# Mutating a minibinder against a bacterial mobilisation domain-containing protein

Target, from Bacillota: MRETATNNSVQGEEIQKVNLVKISARINQKIDDVMREMAKEYGVSFSEVVRLAIDGHLEQYFGNVQYMDAEQGKEIRMRCALLGTEMQHIRNELNKIGVNVNQIAKWNNIEAEIVQLKQSMAGKTAKERYEIVERVQFLQKCQNEILLRVVQPSDIEEYVQRYERATEGVSKALWHIQG

Starting binder: GILSEEVVELPDGSILFILTFRDKDGKIRVVVVNAQPKPPDDDDDEEERRRNIALAVFLAKLIARITVALLN

Modelled complex:
């Protein structure tokens, strides 16, 4: 979260907020090393790393550290990979539905144009009517091509059930503390 | 030394930060941090959601790396 740092390009003109207080403390050298590495990696000041660690979020993020052996770690990775695979199956099926919705919208828009064109013929010359009929025929051909492109999704219910089982697998691996 | 760092977003909106390292005895160990990003004030604010996740990842990574540093 470095969004506020990028706005500092207007330095010198901005009235500084009075809410900041200077503090000092001694910390474990290994912790200091990690925090300075994080500051460098993220391109933020050390003070900003400290503020992020302290500012209202500390309790929210310290809660759930779990130490595992290699076998438990491999299990977690395997379960997360399976979850990712099942999410991709669902995403693919949702994309097919999205394509169909777009095709239906195109079909409906063309139908509205056809209706308007047919209604407009009554006051036209023979030449103008001929041109309208040719346009309508072209538009009807476009509608038929759209119908050929409608994609039939697979049984998305099956993929959702597989995703739910994969989610349960990750949860069990994390919270099955038999360790 | 740190061998890998991985981030997984779970369906409930939480994240897992998975750090694999080799301890001082040469054994492969894993630290997992489960972090709960703050939900956005507006469910439709995708930028706020992204920022909240990035902060959660940053803090989970910080905590995991500190844990490894203290164990070595």
């Amino acid at each position: 979260m470095r969004e506020t740092a990028t706005n500092n390009s207007v330095q010198g003109e901005e009235i500084q907020k009075v809410n900041l207080v200077k503090i000092s403390a001694r910390i474990n050298q290994k912790i200091d090393d990690v925090m300075r590495e994080m500051a460098k990696e993220y391109g933020v000041s050390f003070s900003e790393v400290v503020r992020l660690a302290i500012d209202g979020h500390l309790e929210q993020y310290f809660g759930n550290v779990q130490y595992m052996d290699a076998e438990q770690g491999k299990e977690i990775r395997m379960r997360c990979a399976l979850l990712g695979t099942e999410m991709q199956h669902i995403r693919n099926e949702l994309n097919k539905i999205g394509v169909n919705v777009n095709q239906i919208a195109k079909w409906n828009n063309i139908e509205a144009e056809i209706v308007q064109l047919k209604q407009s013929m009554a006051g036209k010359t023979a030449k103008e009517r001929y041109e309208i009929v040719e346009r309508v025929q072209f538009l009807q051909k476009c509608q038929n091509e759209i119908l050929l492109r409608v994609v039939q999704p697979s049984d998305i219910e099956e993929y959702v059930q597989r995703y739910e089982r994969a989610t349960e697998g990750v949860s069990k691996a994390l919270w099955h503390i038999q360790g | 030394g740190i061998l890998s760092e991985e981030v997984v977003e779970l369906p409930d909106g939480s994240i897992l930060f998975i750090l694999t390292f080799r301890d001082k005895d040469g054994k492969i160990r894993v630290v997992v941090v489960n972090a709960q990003p703050k939900p956005p004030d507006d469910d439709d604010d995708e930028e706020e959601r992204r920022r909240n996740i990035a902060l959660a990842v940053f803090l989970a990574k910080l905590i995991a790396r500190i844990t490894v540093a203290l164990l070595n």

All structures here are computed, as is every verdict on whether a mutation helps, hurts or preserves binding; nothing is measured.

## Step 1: leucine 62 to arginine

Leu62 sits in the binder's helix. The starting design has no reliable docking arrangement, so its contacts are unknown. If arginine is introduced here, binding is predicted to weaken.

The mutant doesn't dock convincingly either, so contacts can't explain the drop. The starting design remains the baseline.

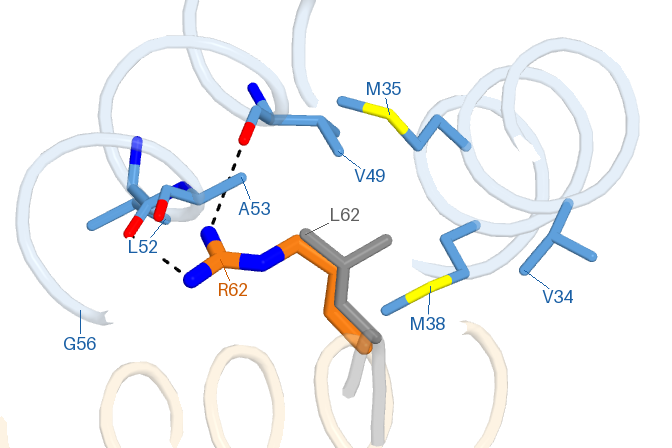
Leucine 62 to arginine (old side chain gray, new orange), with target residues including Met35, Met38 and Leu52 in blue. Here and below, any dashes link polar atoms that lie close in one sampled model; the text follows the consensus of the predictions, so the two can differ.

## Step 2: valine 30 to histidine

Val30, in the binder's third strand, likewise has no contacts we can trust. Histidine 30 against this target: probable improvement.

A defined pose appears, with His30 hydrogen bonding backbone to backbone with target Met68 and resting against Ala70 and Gly73. That suggests strand pairing between the chains, though a backbone bond doesn't require histidine. This becomes the baseline.

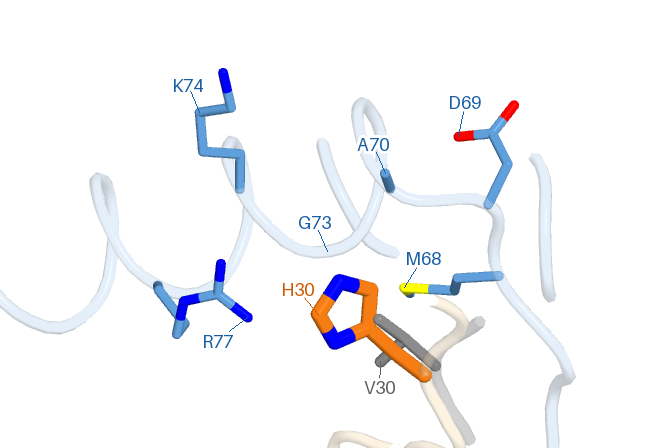
Valine 30 to histidine, with target Met68, Ala70 and Gly73.

## Step 3: leucine 55 to lysine

The binder's helical Leu55 lies against target Leu52 and Tyr61. Introduced into the binder, lysine gives a predicted affinity that is roughly conserved.

Lys55 still touches Leu52 and forms a salt bridge with target Glu59, but leaves Tyr61, while binder His30 loses Ala70. The charge pair may simply offset the lost packing. Leu55 stays.

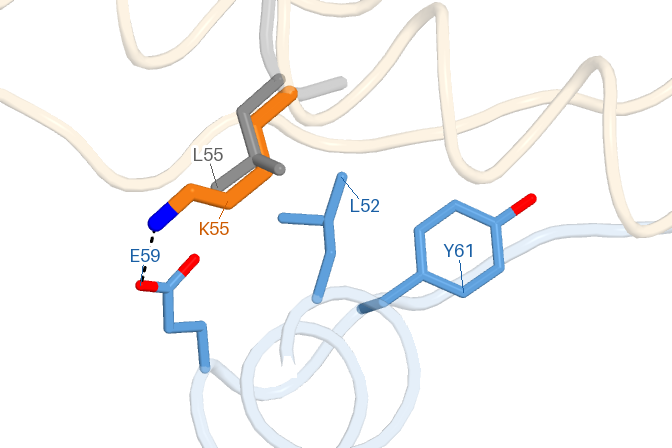
Leucine 55 to lysine, with target Leu52, Glu59 and Tyr61.

## Step 4: glutamate 6 to tryptophan

Glu6, in the binder's first strand, only grazes target Arg77. Expected effect on affinity of tryptophan here: essentially none.

Trp6 finds no lasting partner, so a marginal contact is apparently lost with nothing gained. The baseline keeps Glu6.

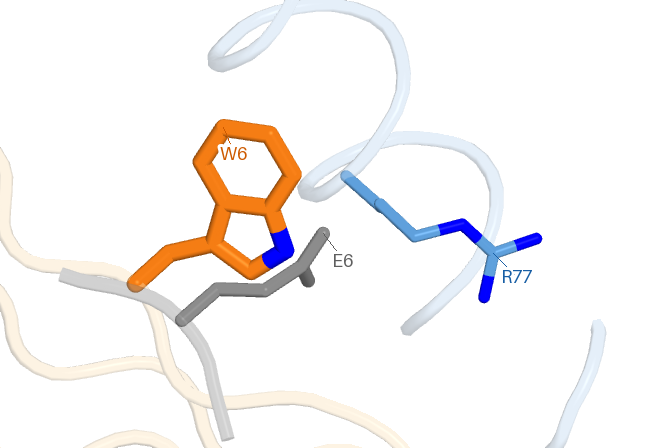
Glutamate 6 to tryptophan, with target Arg77.

## Step 5: leucine 10 to tyrosine and arginine 29 to lysine

Leu10, in the binder's first strand, brushes target Leu83 and Val170. Arg29, in the third, lies along target Tyr67 and hydrogen bonds to it. If both mutations are introduced, modelled binding weakens.

The pose is no longer dependable. Tyrosine may be too bulky, or lysine may poorly replace arginine's flat guanidinium group beside an aromatic ring, but the effects can't be separated. Neither is kept.

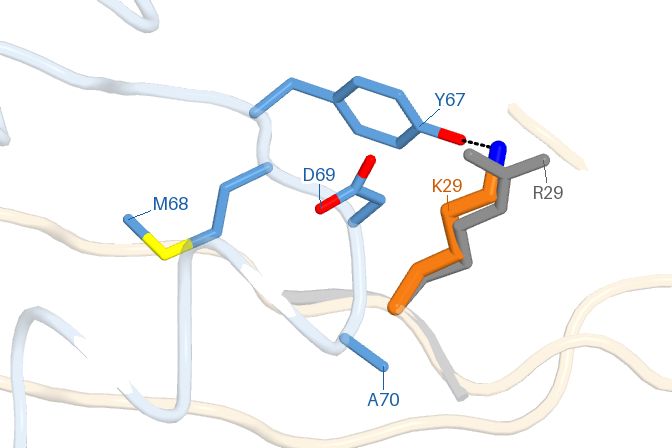
Arginine 29 to lysine, with target Tyr67 and Met68.

## Step 6: histidine 30 to valine and valine 68 to arginine

Binder His30 pairs with the backbone of target Met68 and touches Ala70 and Gly73, while the binder's helical Val68 has no consistent target contact. The two mutations together: probable improvement.

Val30 keeps the backbone bond and nestles against Met68 and Gly73. Binder Ile28 picks up target Ala70 and binder Val32 reaches Leu174, while binder Ile63 loses Val65.

Both mutations enter the baseline, which now differs from the start only by Arg68. The gain over the start therefore belongs to arginine, although it has no persistent target contact to explain why.

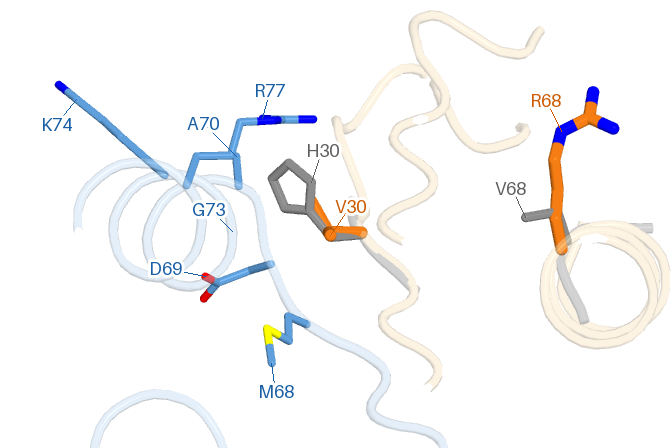
Histidine 30 to valine and valine 68 to arginine, with target Met68, Ala70 and Gly73.

## Step 7: alanine 60 to leucine

Ala60, in the binder's helix, makes no regular contact with the target. Introduced here, leucine gives a computed affinity that is severely compromised.

The model can no longer place the binder reliably. Leucine may crowd either the interface or the binder's own fold, but the contacts don't settle it. Ala60 stays.

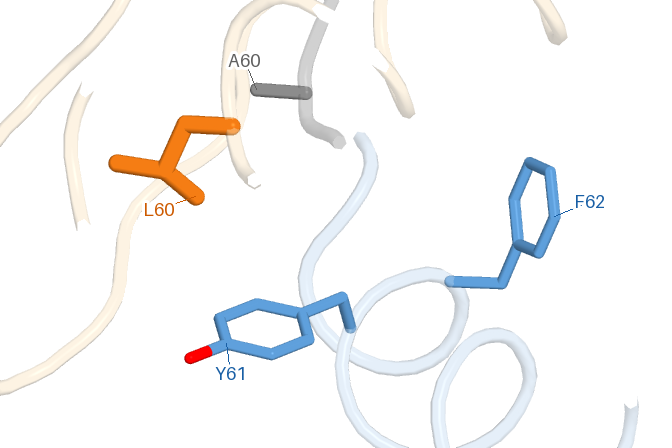
Alanine 60 to leucine, with target Tyr61 and Phe62.

## Step 8: alanine 56 to serine

The binder's helical Ala56 rests against target Tyr61. Predicted effect on affinity of serine here: beneficial.

Ser56 only skims Tyr61, but its surroundings shift. Binder Asn34 gains a backbone hydrogen bond to target Asn64, binder Ala35 meets Tyr61, and binder Leu59 meets Leu58. Meanwhile, binder Val32, Val33 and Lys38 lose target Leu174, Val65 and Tyr61, respectively. The benefit may come from this reseating more than from serine's own contact. Ser56 joins the baseline.

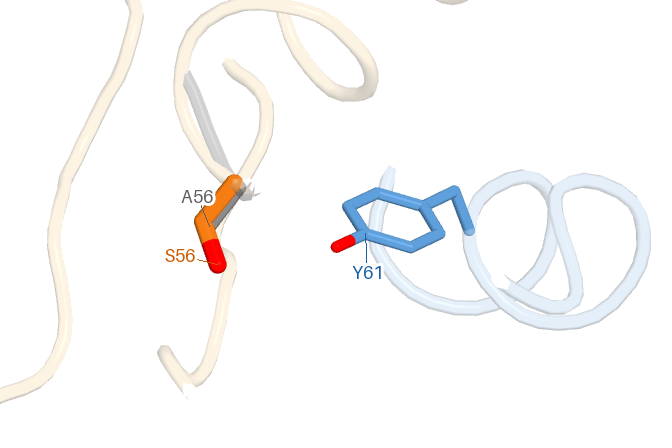
Alanine 56 to serine, with target Tyr61.

## Step 9: isoleucine 63 to alanine

Ile63, further along the binder's helix, contacts target Leu58, Tyr61 and Phe62. If alanine replaces it, binding is expected to improve.

Ala63 retains only Phe62, but binder Ile66 now reaches that ring too, and binder Val33 regains target Val65. A smaller, helix-friendly side chain plausibly lets the neighbours settle closer. Ala63 is carried forward.

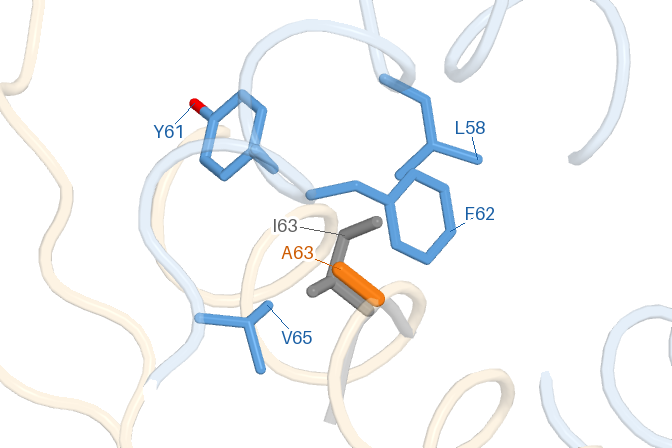
Isoleucine 63 to alanine, with target Leu58, Tyr61, Phe62 and Val65.

## Step 10: leucine 10 to valine

Binder Leu10 makes only glancing contact with target Leu83 and Val170. Valine 10 against this target: probably a wash.

The shorter side chain has no stable target contact, suggesting that leucine's contributed little. The baseline is unchanged.

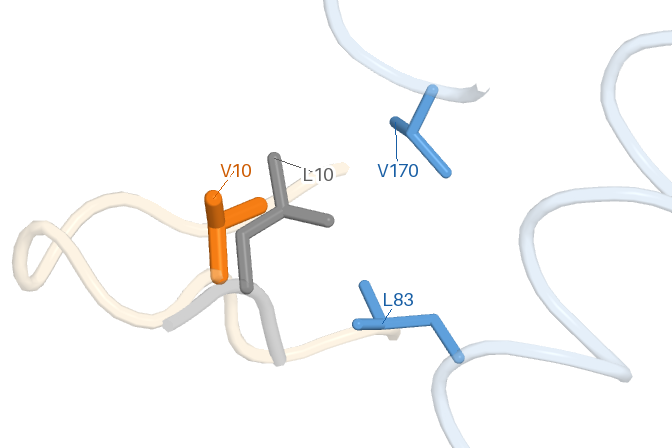
Leucine 10 to valine, with target Leu83 and Val170.

## Step 11: serine 4 to threonine and valine 8 to proline

Both sit in the binder's first strand, where Ser4 lightly touches target Arg77 and Val8 leans on Cys80. Introduced together, these mutations give a predicted affinity that is badly compromised.

No trustworthy pose remains. Proline is the natural suspect, since it lacks the backbone NH used in sheet bonding, but threonine can't be cleared. Both are dropped.

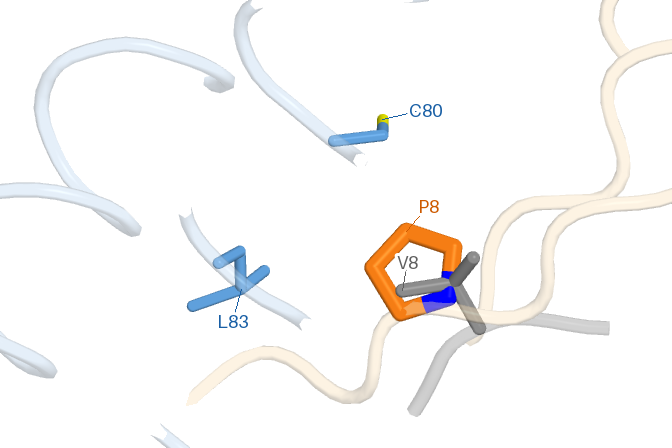
Valine 8 to proline, with target Cys80 and Leu83.

## Step 12: alanine 63 to glycine

Binder Ala63 sits against target Phe62. Modelled effect on affinity of glycine here: strongly detrimental.

Gly63 loses that contact. Binder Asn34 trades its bond to target Asn64 for a backbone bond to the target's own Gly63, and target Tyr61 exchanges binder Ala35 for Lys38 and Leu55. Removing the methyl group probably costs both packing and helix stability. Ala63 stays.

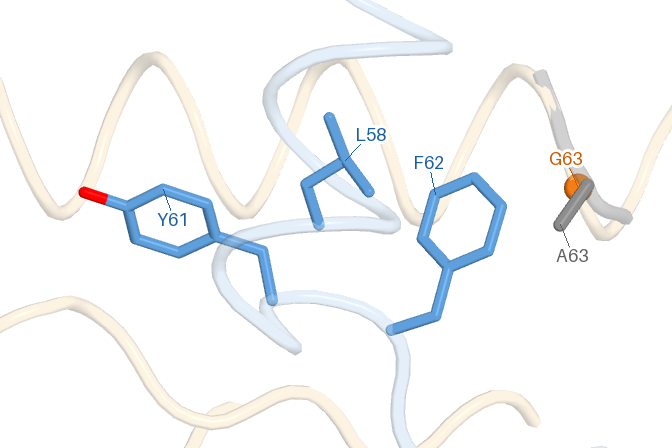
Alanine 63 to glycine, with target Leu58, Tyr61 and Phe62.

## Step 13: proline 11 to methionine

Pro11, in a binder loop, touches target Leu83, Tyr163 and Thr167. If methionine is introduced, computed binding stays about the same.

Met11 keeps Tyr163 and exchanges the others for target Glu164, which looks like an even trade. The baseline retains proline.

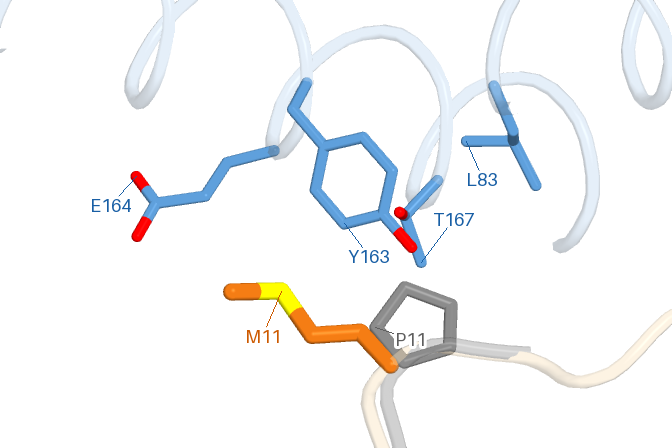
Proline 11 to methionine, with target Leu83, Tyr163, Glu164 and Thr167.

## Step 14: phenylalanine 58 to alanine

The binder's helical Phe58 nests among target Met38, Tyr42, Val49 and Leu52. Alanine 58 against this target: probable major impairment.

Ala58 holds none of those contacts. Binder Arg65 also loses target Met38, and binder Val33 loses Val65. The ring likely anchors the helix in a hydrophobic pocket that a methyl group can't fill. Phe58 stays.

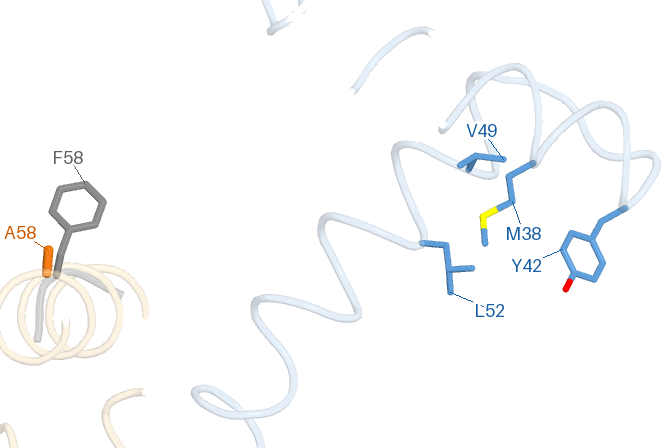
Phenylalanine 58 to alanine, with target Met38, Tyr42, Val49 and Leu52.

## Step 15: alanine 63 to tyrosine

Binder Ala63 again starts out against target Phe62. Introduced here, tyrosine gives an expected affinity that is heavily compromised.

Tyr63 still touches Phe62, but binder Asn34 loses its bond to target Asn64 and binder Ala35 leaves Tyr61. With isoleucine and glycine also trailing alanine, the site seems to need a side chain yet have room for only a small one. Tyrosine is not kept.

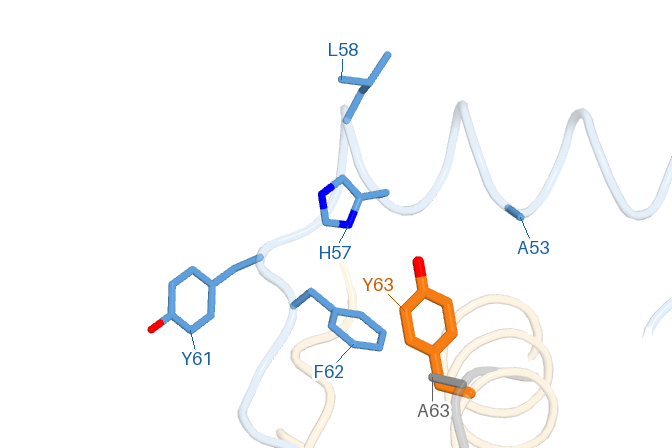
Alanine 63 to tyrosine, with target Leu58, Tyr61 and Phe62.

## The resulting design

The best design overall comes from step 9: GILSEEVVELPDGSILFILTFRDKDGKIRVVVVNAQPKPPDDDDDEEERRRNIALSVFLAKLAARITRALLN

It carries alanine 56 to serine, isoleucine 63 to alanine and valine 68 to arginine. Its predicted binding is far better than the start's, with a confidently modelled interface.

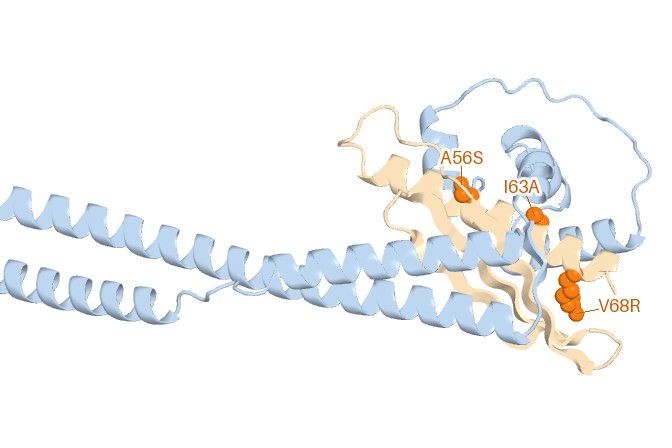
The final complex, with the target pale blue, the binder pale orange and side chains that differ from the start as orange spheres.

## What this target wants from a binder

The predictions favor a hydrophobic helix face, with a large ring at binder position 58 for the pocket around target Met38 and Tyr42. Binder Leu62 lies against target Met35, Met38 and Leu58, and binder Ile66 against Ile31, Val34 and Phe62. Alongside, binder Lys61 and Arg65 form salt bridges with target Glu41, though neither was varied.

Near target Tyr61 and Phe62, small binder residues are favored: alanine at 60 and 63, and serine at 56, which hydrogen bonds to Tyr61 in the final model. Arginine is preferred to valine at 68, for reasons the contacts don't reveal.

The binder's third strand supplies the backbone pairing, with Val30, Val32 and Asn34 bonding to target Met68, Gln66 and Asn64. Binder positions 6, 10, 11 and 55 tolerate the single mutations tried, without gain.

The models argue against alanine at 58, leucine at 60, arginine at 62, and glycine or bulk at 63. They also disfavor Tyr10 with Lys29 and Thr4 with Pro8, though only as pairs.